Student: The target is a Tudor domain-containing protein, possibly just one domain of it, and the binder is a nanobody.
Target: MIKFSELKKGDYVLAQSDGQAWRAEVVDFNNDEKEVCVNNGVQDLYFMPENLFPLPVDEEQLLKLKFTKHVNDDGSVKYMKGAFRIQTHKQDDFSQFEMWYRDEKRIMTHAIPMHVLQNHYLAMTKVHLTDDVI
Starting nanobody: QVQLQESGGGLVQAGGSLRLSCAASGSNLSNAPFGWYRQAPGKQRELVAAIVFNGETYYANSVKGRFTISRDNAANTVYLQMNSLKPEDTAVYYCNVIRLGSGYRADNYWGQGTQVTVSS

Here is the predicted structure of the unmutated complex.
Amino acid sequence: MIKFSELKKGDYVLAQSDGQAWRAEVVDFNNDEKEVCVNNGVQDLYFMPENLFPLPVDEEQLLKLKFTKHVNDDGSVKYMKGAFRIQTHKQDDFSQFEMWYRDEKRIMTHAIPMHVLQNHYLAMTKVHLTDDVI
Amino acid sequence: QVQLQESGGGLVQAGGSLRLSCAASGSNLSNAPFGWYRQAPGKQRELVAAIVFNGETYYANSVKGRFTISRDNAANTVYLQMNSLKPEDTAVYYCNVIRLGSGYRADNYWGQGTQVTVSS
């Protein structure tokens, strides 16, 4: 399960319930019931933390967030959103990559979930990485 | 299409061990979240253990310290090592994988299940 303390509004997670799963956005918390309210693209639903899983960073998730892709001659790829970019050794391979914002660089030597990428993006740019961000 | 085949179930005495295997076939599975679920008669299916794309693992409280999930990406296979088995672990065990799609809905794939029976 994702650590509850790592989640904030706007984070993307994988929500699963009895034979169904979907990409969801954290929209609220119910502290009394220790539940997370997520939006599945249609409605708000409450999930216990044990039914929320890390959503992997991949090309499809970045394109949904309006990143643009540039494939270099050597097969490496840049995924760009404004002044922020992610550089990978090959297309759709996020096992190791770099994040850049202006002159700040962070190197990932392992795959990270979307909500961790969103934390890095916020820390580097001071803007949330969500569907509402241009 | 993703296909899952479980094996390794059977009858075992309390305190014994079993190792379940889930062989997967299909594209896009090396980073997919895998889970082991179980369903006892008259009960809802429950998560037992999960392993996600970065190797991070999750366990139900009832099995922590006794069960271990692991993954072999080269063999496209996920394992559940079950130690110190108890009669209450008796259930059909299902392997599950989630494949992310382009929309909000992800696809769940399930094996046919393997019976684990723990005698007292």
Where is the site?

Tutor: It spans the target's strand residues L14, Q16 and Q20 to R23, the loop stretches F53 to P56 and A111 to P113, and helical E60, Q61 and K64. Numbering is sequential along each chain, not by an antibody scheme. All structures and binding effects here are predicted rather than measured.

Student: The first step is F53N, in the nanobody's CDR2. How does it fare?

Tutor: It is inferior to the start by the score. The phenylalanine lies against target P54, P56, A111, I112 and P113, and with asparagine no reliable pose emerges. A small polar group probably covers this nonpolar patch poorly.

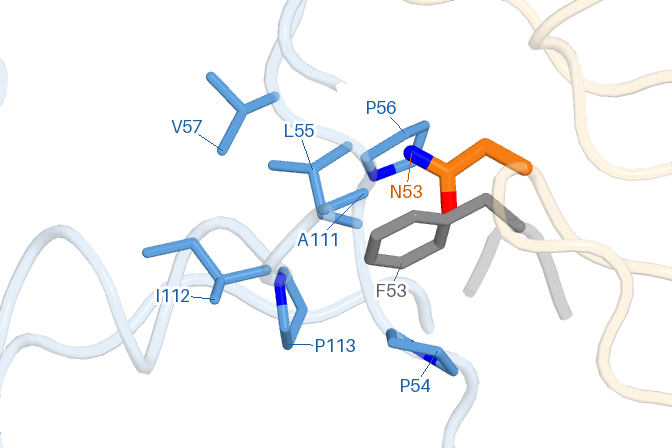
F53N by target P54 to V57 and A111 to P113, with the old side chain gray, the new orange and target residues blue. In every panel, a dashed line is a polar contact in that particular model; some don't hold up in repeat predictions, and the text doesn't count them.

Student: What about F53L with N96R in CDR3?

Tutor: By the score, this pair is inferior. The ring on the proline-rich patch and the asparagine that hydrogen-bonds to target Q16 are both replaced, and the pose becomes uncertain. Either could be responsible.

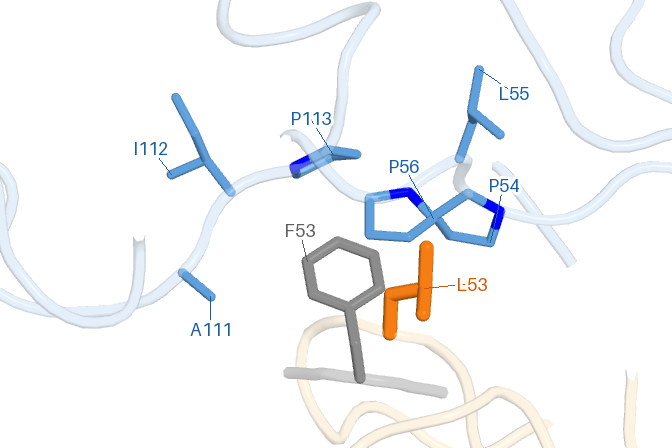
F53L, laid onto the earlier pose, by target P54 to P56 and A111 to P113.

Student: And S102R, in CDR3?

Tutor: That is superior by the score and becomes the best design so far. Serine's backbone hydrogen-bonds to target E60 and K64; arginine instead rests against E60, whose negative charge may suit it. Binder G103 now bonds to E60, and binder N108 and W110 to the backbone of target D18.

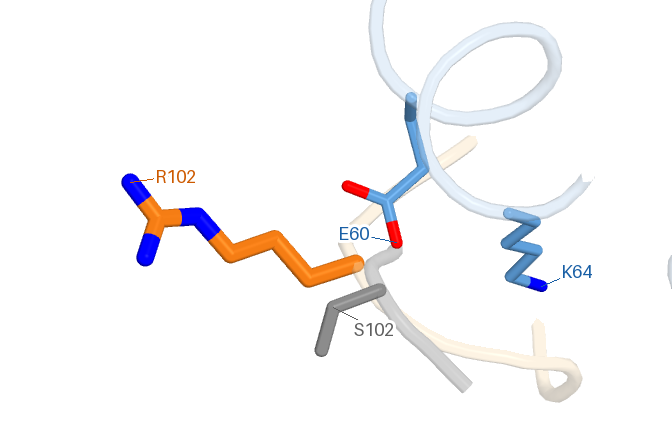
S102R with target E60 and K64.

Student: Next is I98L, also in CDR3.

Tutor: It is far inferior by the score to the best design so far. Isoleucine touches target L14, Q16 and A21, while leucine leaves no dependable pose. Both are equally large and nonpolar, so branching may matter in this setting.

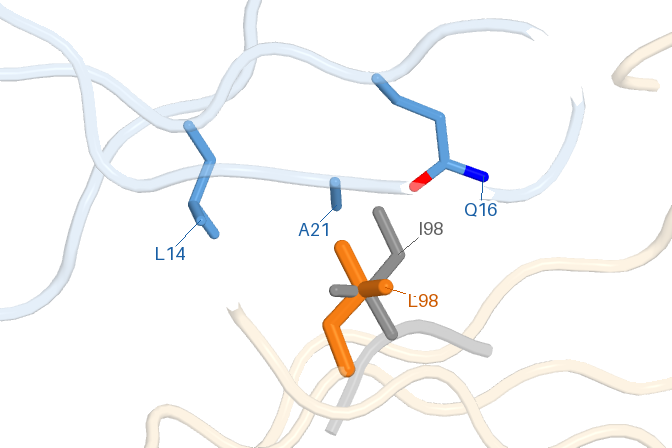
I98L with target L14, Q16 and A21.

Student: What does Y104I do in that loop?

Tutor: The result is far inferior by the score. Tyrosine pairs backbone to backbone with target R23 and contacts N40 and G41. The isoleucine variant cannot be placed confidently, perhaps for want of the broad ring.

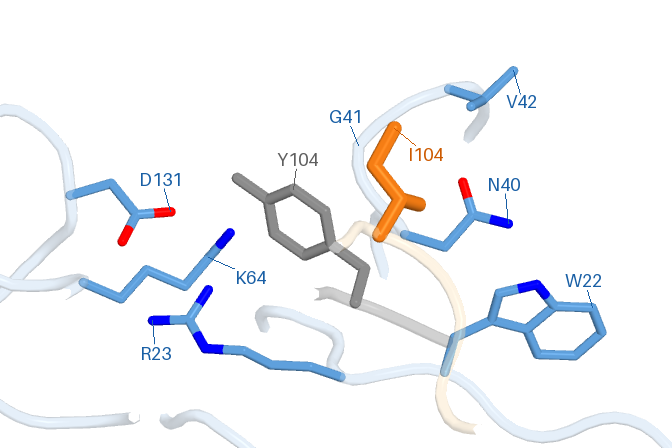
Y104I with target W22, R23, N40 to V42, K64 and D131.

Student: And N96K?

Tutor: Far inferior by the score. The pose is unreliable without the asparagine that bonds to target Q16. As with arginine earlier, a long, charged side chain may fit badly where a short amide serves.

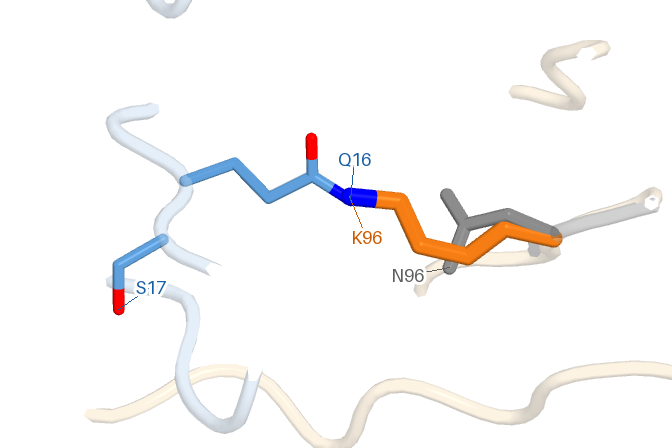
N96K, laid onto the earlier pose, by target Q16 and S17.

Student: How about N54Y in CDR2 with A106V in CDR3?

Tutor: Together they are far inferior by the score. Binder N54 only grazes target A111 and P113, while A106 sits on target A21 and pairs with its backbone. Both side chains grow, and no trustworthy pose shows which matters.

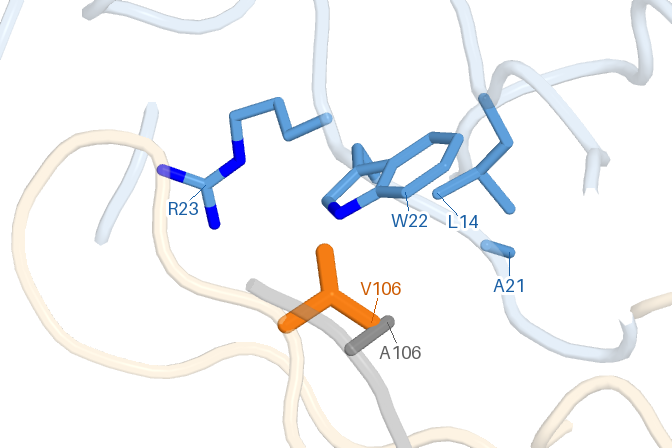
A106V with target L14 and A21 to R23.

Student: And N54Y alone?

Tutor: This too is far inferior by the score. Tyrosine is enough to make the pose uncertain in this design, which asparagine's faint contacts do not explain.

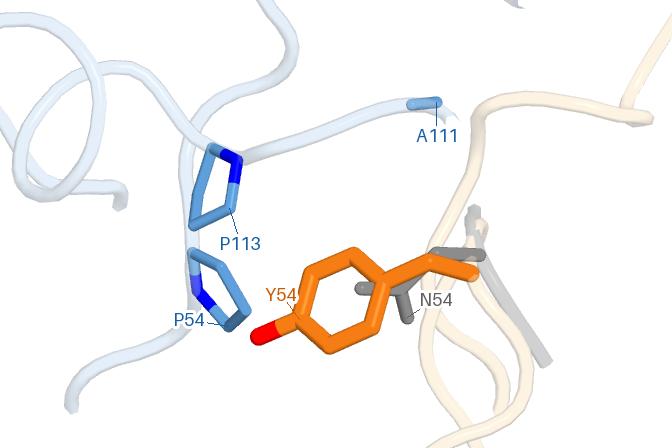
N54Y with target P54, A111 and P113.

Student: What about R105T with A106V?

Tutor: The pair is superior by the score, and both join S102R. Position 105 trades a hydrogen bond to target Q20 for a light touch on R23, while valine covers target A21, W22 and R23. Binder Y104 loses its backbone pairing with R23 but lies against it and bonds to target Q61, and R102 leaves E60. Valine's added nonpolar surface may help, though neither substitution is isolated.

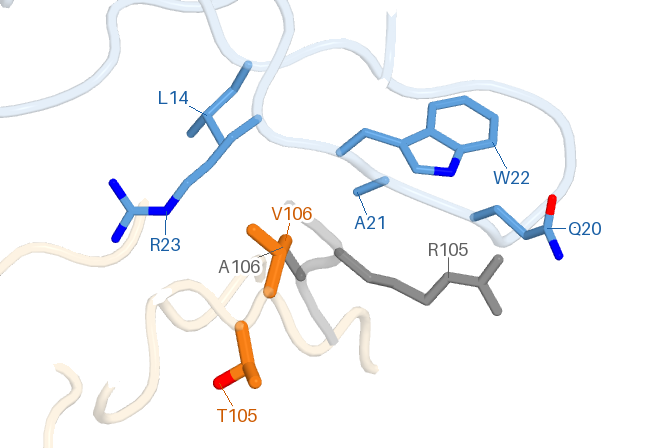
A106V and R105T with target L14 and Q20 to R23.

Student: Then I98Y with N108L, both in CDR3?

Tutor: By the score, they are inferior. Position 98 moves from target Q16 and A21 to L14 and A21. Leucine touches target Q20 but cannot keep asparagine's hydrogen bonds to Q16 and the G19 backbone. Binder N96 also loses Q16, and Y104 loses Q61. New backbone bonds from binder G101 and G103 to target R23 apparently do not compensate.

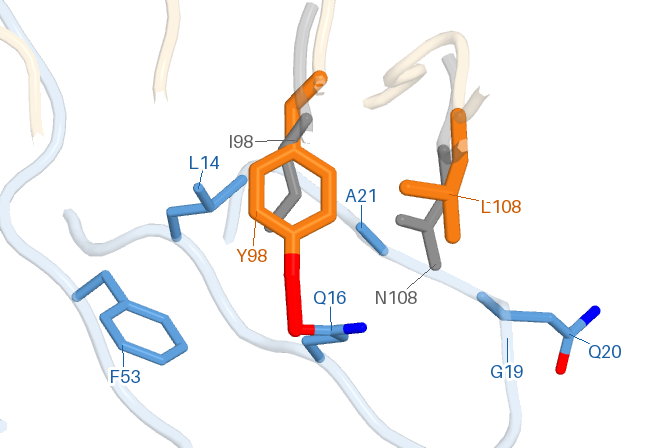
N108L and I98Y with target L14, Q16, G19 to A21 and F53.

Student: What happens with F53S and Y104N?

Tutor: That design is far inferior by the score, and its pose is uncertain. Small polar groups replace one ring on the proline-rich patch and another against target R23, Q61 and K64. Both losses plausibly hurt, given the earlier single substitutions.

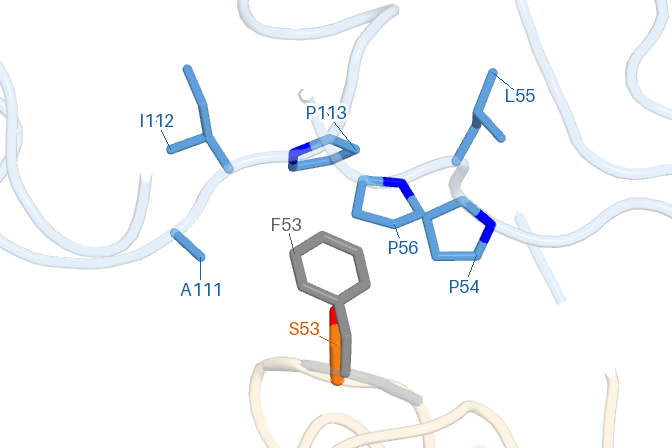
F53S, laid onto the earlier pose, by target P54 to P56 and A111 to P113.

Student: And P33T, in CDR1?

Tutor: It is superior by the score and is carried forward. Proline contacts target L14, whereas threonine just brushes target F53 and P54. Binder N31, F53 and N54 gain contact with target P56, L55 and A111 respectively, while other contacts lapse, including binder Y104's bond to Q61. Removing proline's rigidity may let the loops settle differently.

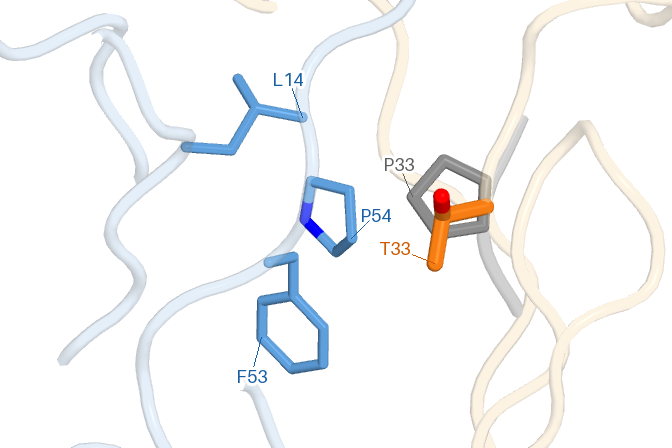
P33T with target L14, F53 and P54.

Student: What about Y58F in CDR2 with I98R?

Tutor: Far inferior by the score, with no credible pose. Binder Y58, against target M1 and P54, loses its hydroxyl, and I98, against target Q16 and F53, becomes charged. Burying that charge could be costly, but the effects are not separated.

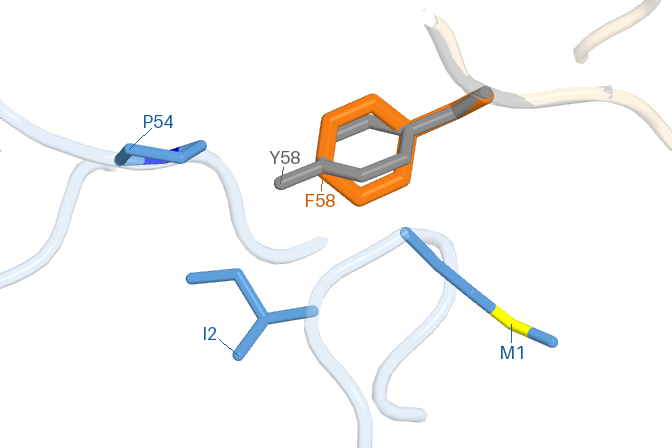
Y58F, laid onto the earlier pose, by target M1, I2 and P54.

Student: And N54Y together with I98L?

Tutor: This combination is superior by the score, so both are kept. Position 54 extends from target A111 to P54 and P113 too, and prolines suit an aromatic ring. Position 98 keeps target F53 and exchanges Q16 for nonpolar L14. The gain comes despite binder E56 nearing the like-charged target E6. Each substitution alone was far inferior before R105T, A106V and P33T, so those changes, the pairing, or both may explain the reversal.

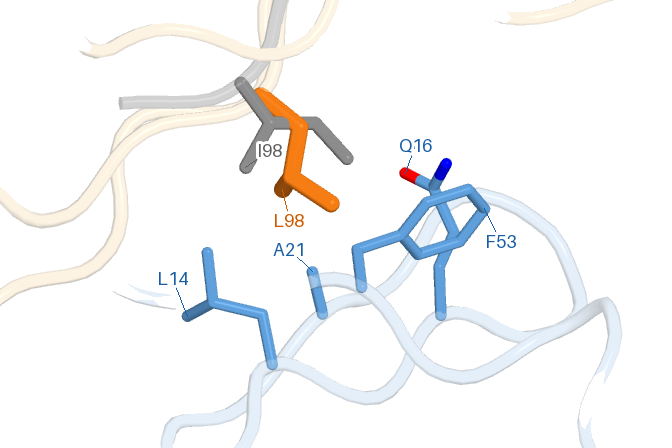
I98L with target L14, Q16, A21 and F53.

Student: How does N31Y in CDR1 fare with V106E?

Tutor: The variant is far inferior by the score and adopts a different pose. Tyrosine adds target A111 to asparagine's contact with P56. Glutamate bonds to target Q16, abandoning valine's contacts with L14, A21, W22 and R23. A charge probably suits that largely nonpolar spot poorly, though tyrosine may contribute.

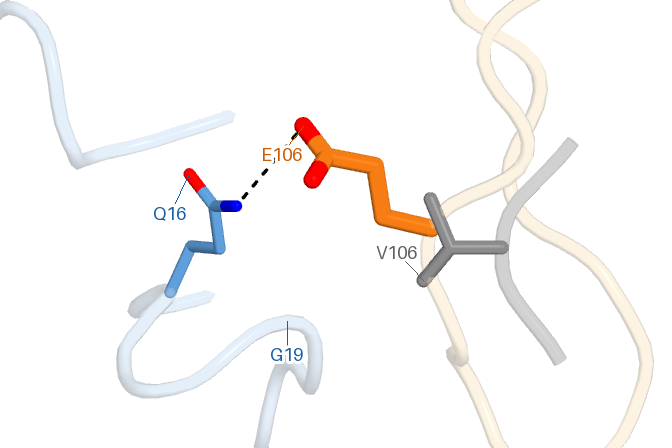
V106E, with the old binder laid onto the new pose, by target Q16 and G19.

Student: And A50S in CDR2 with L98F?

Tutor: By the score, it is far inferior. Position 50 hardly reaches target M1 either way, while phenylalanine keeps target F53 but loses L14. The pose shifts: binder Y54 bonds to target E6 and H115, but framework Y37 loses its bond to Q16, and binder T33 and L47 leave target F53. The ring may be too bulky, though serine's part is unknown.

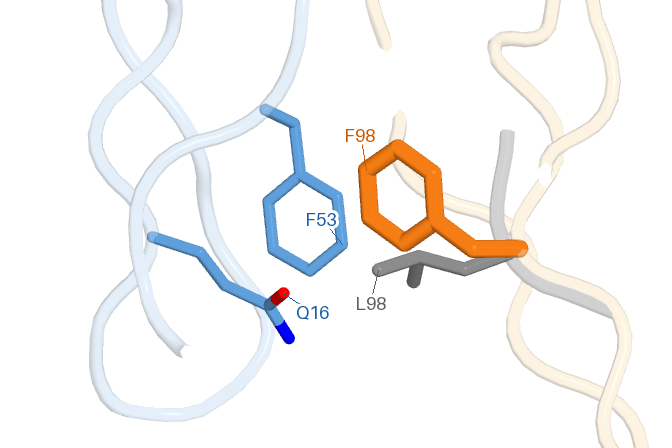
L98F, with the old binder laid onto the new pose, by target Q16 and F53.

Student: Which design is best overall?

Tutor: The one carrying P33T, N54Y, I98L, S102R, R105T and A106V. It is far superior to the start by the score, and its predicted interface is confident.
Final nanobody: QVQLQESGGGLVQAGGSLRLSCAASGSNLSNATFGWYRQAPGKQRELVAAIVFYGETYYANSVKGRFTISRDNAANTVYLQMNSLKPEDTAVYYCNVLRLGRGYTVDNYWGQGTQVTVSS

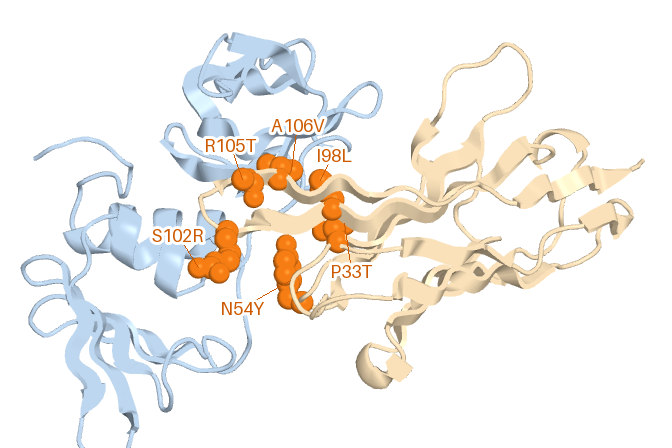
The final complex, target pale blue and binder pale orange, with side chains that differ from the start as orange spheres.

Student: What does this target want from a binder?

Tutor: The predictions favor aromatic cover on the target's proline-rich patch from binder F53, joined by Y54 in the final setting, and binder Y104 against target R23, Q61 and K64. They favor moderate aliphatic side chains at binder 98, by target L14 and F53, and at 106, over target A21 and W22. Target Q16 takes hydrogen bonds from binder Y37, N96 and N108, and target E60 one from the CDR3 backbone. Arginine at binder 102 and threonine at 33 are also favored, perhaps indirectly.

They disfavor losing the rings at binder 53 or 104 and placing a long positive side chain at 96. Less certainly, since these come only in pairs, they disfavor charge at 98 or 106, rings at 98 and leucine at 108. The preferences at 54 and 98 depend on the surrounding substitutions.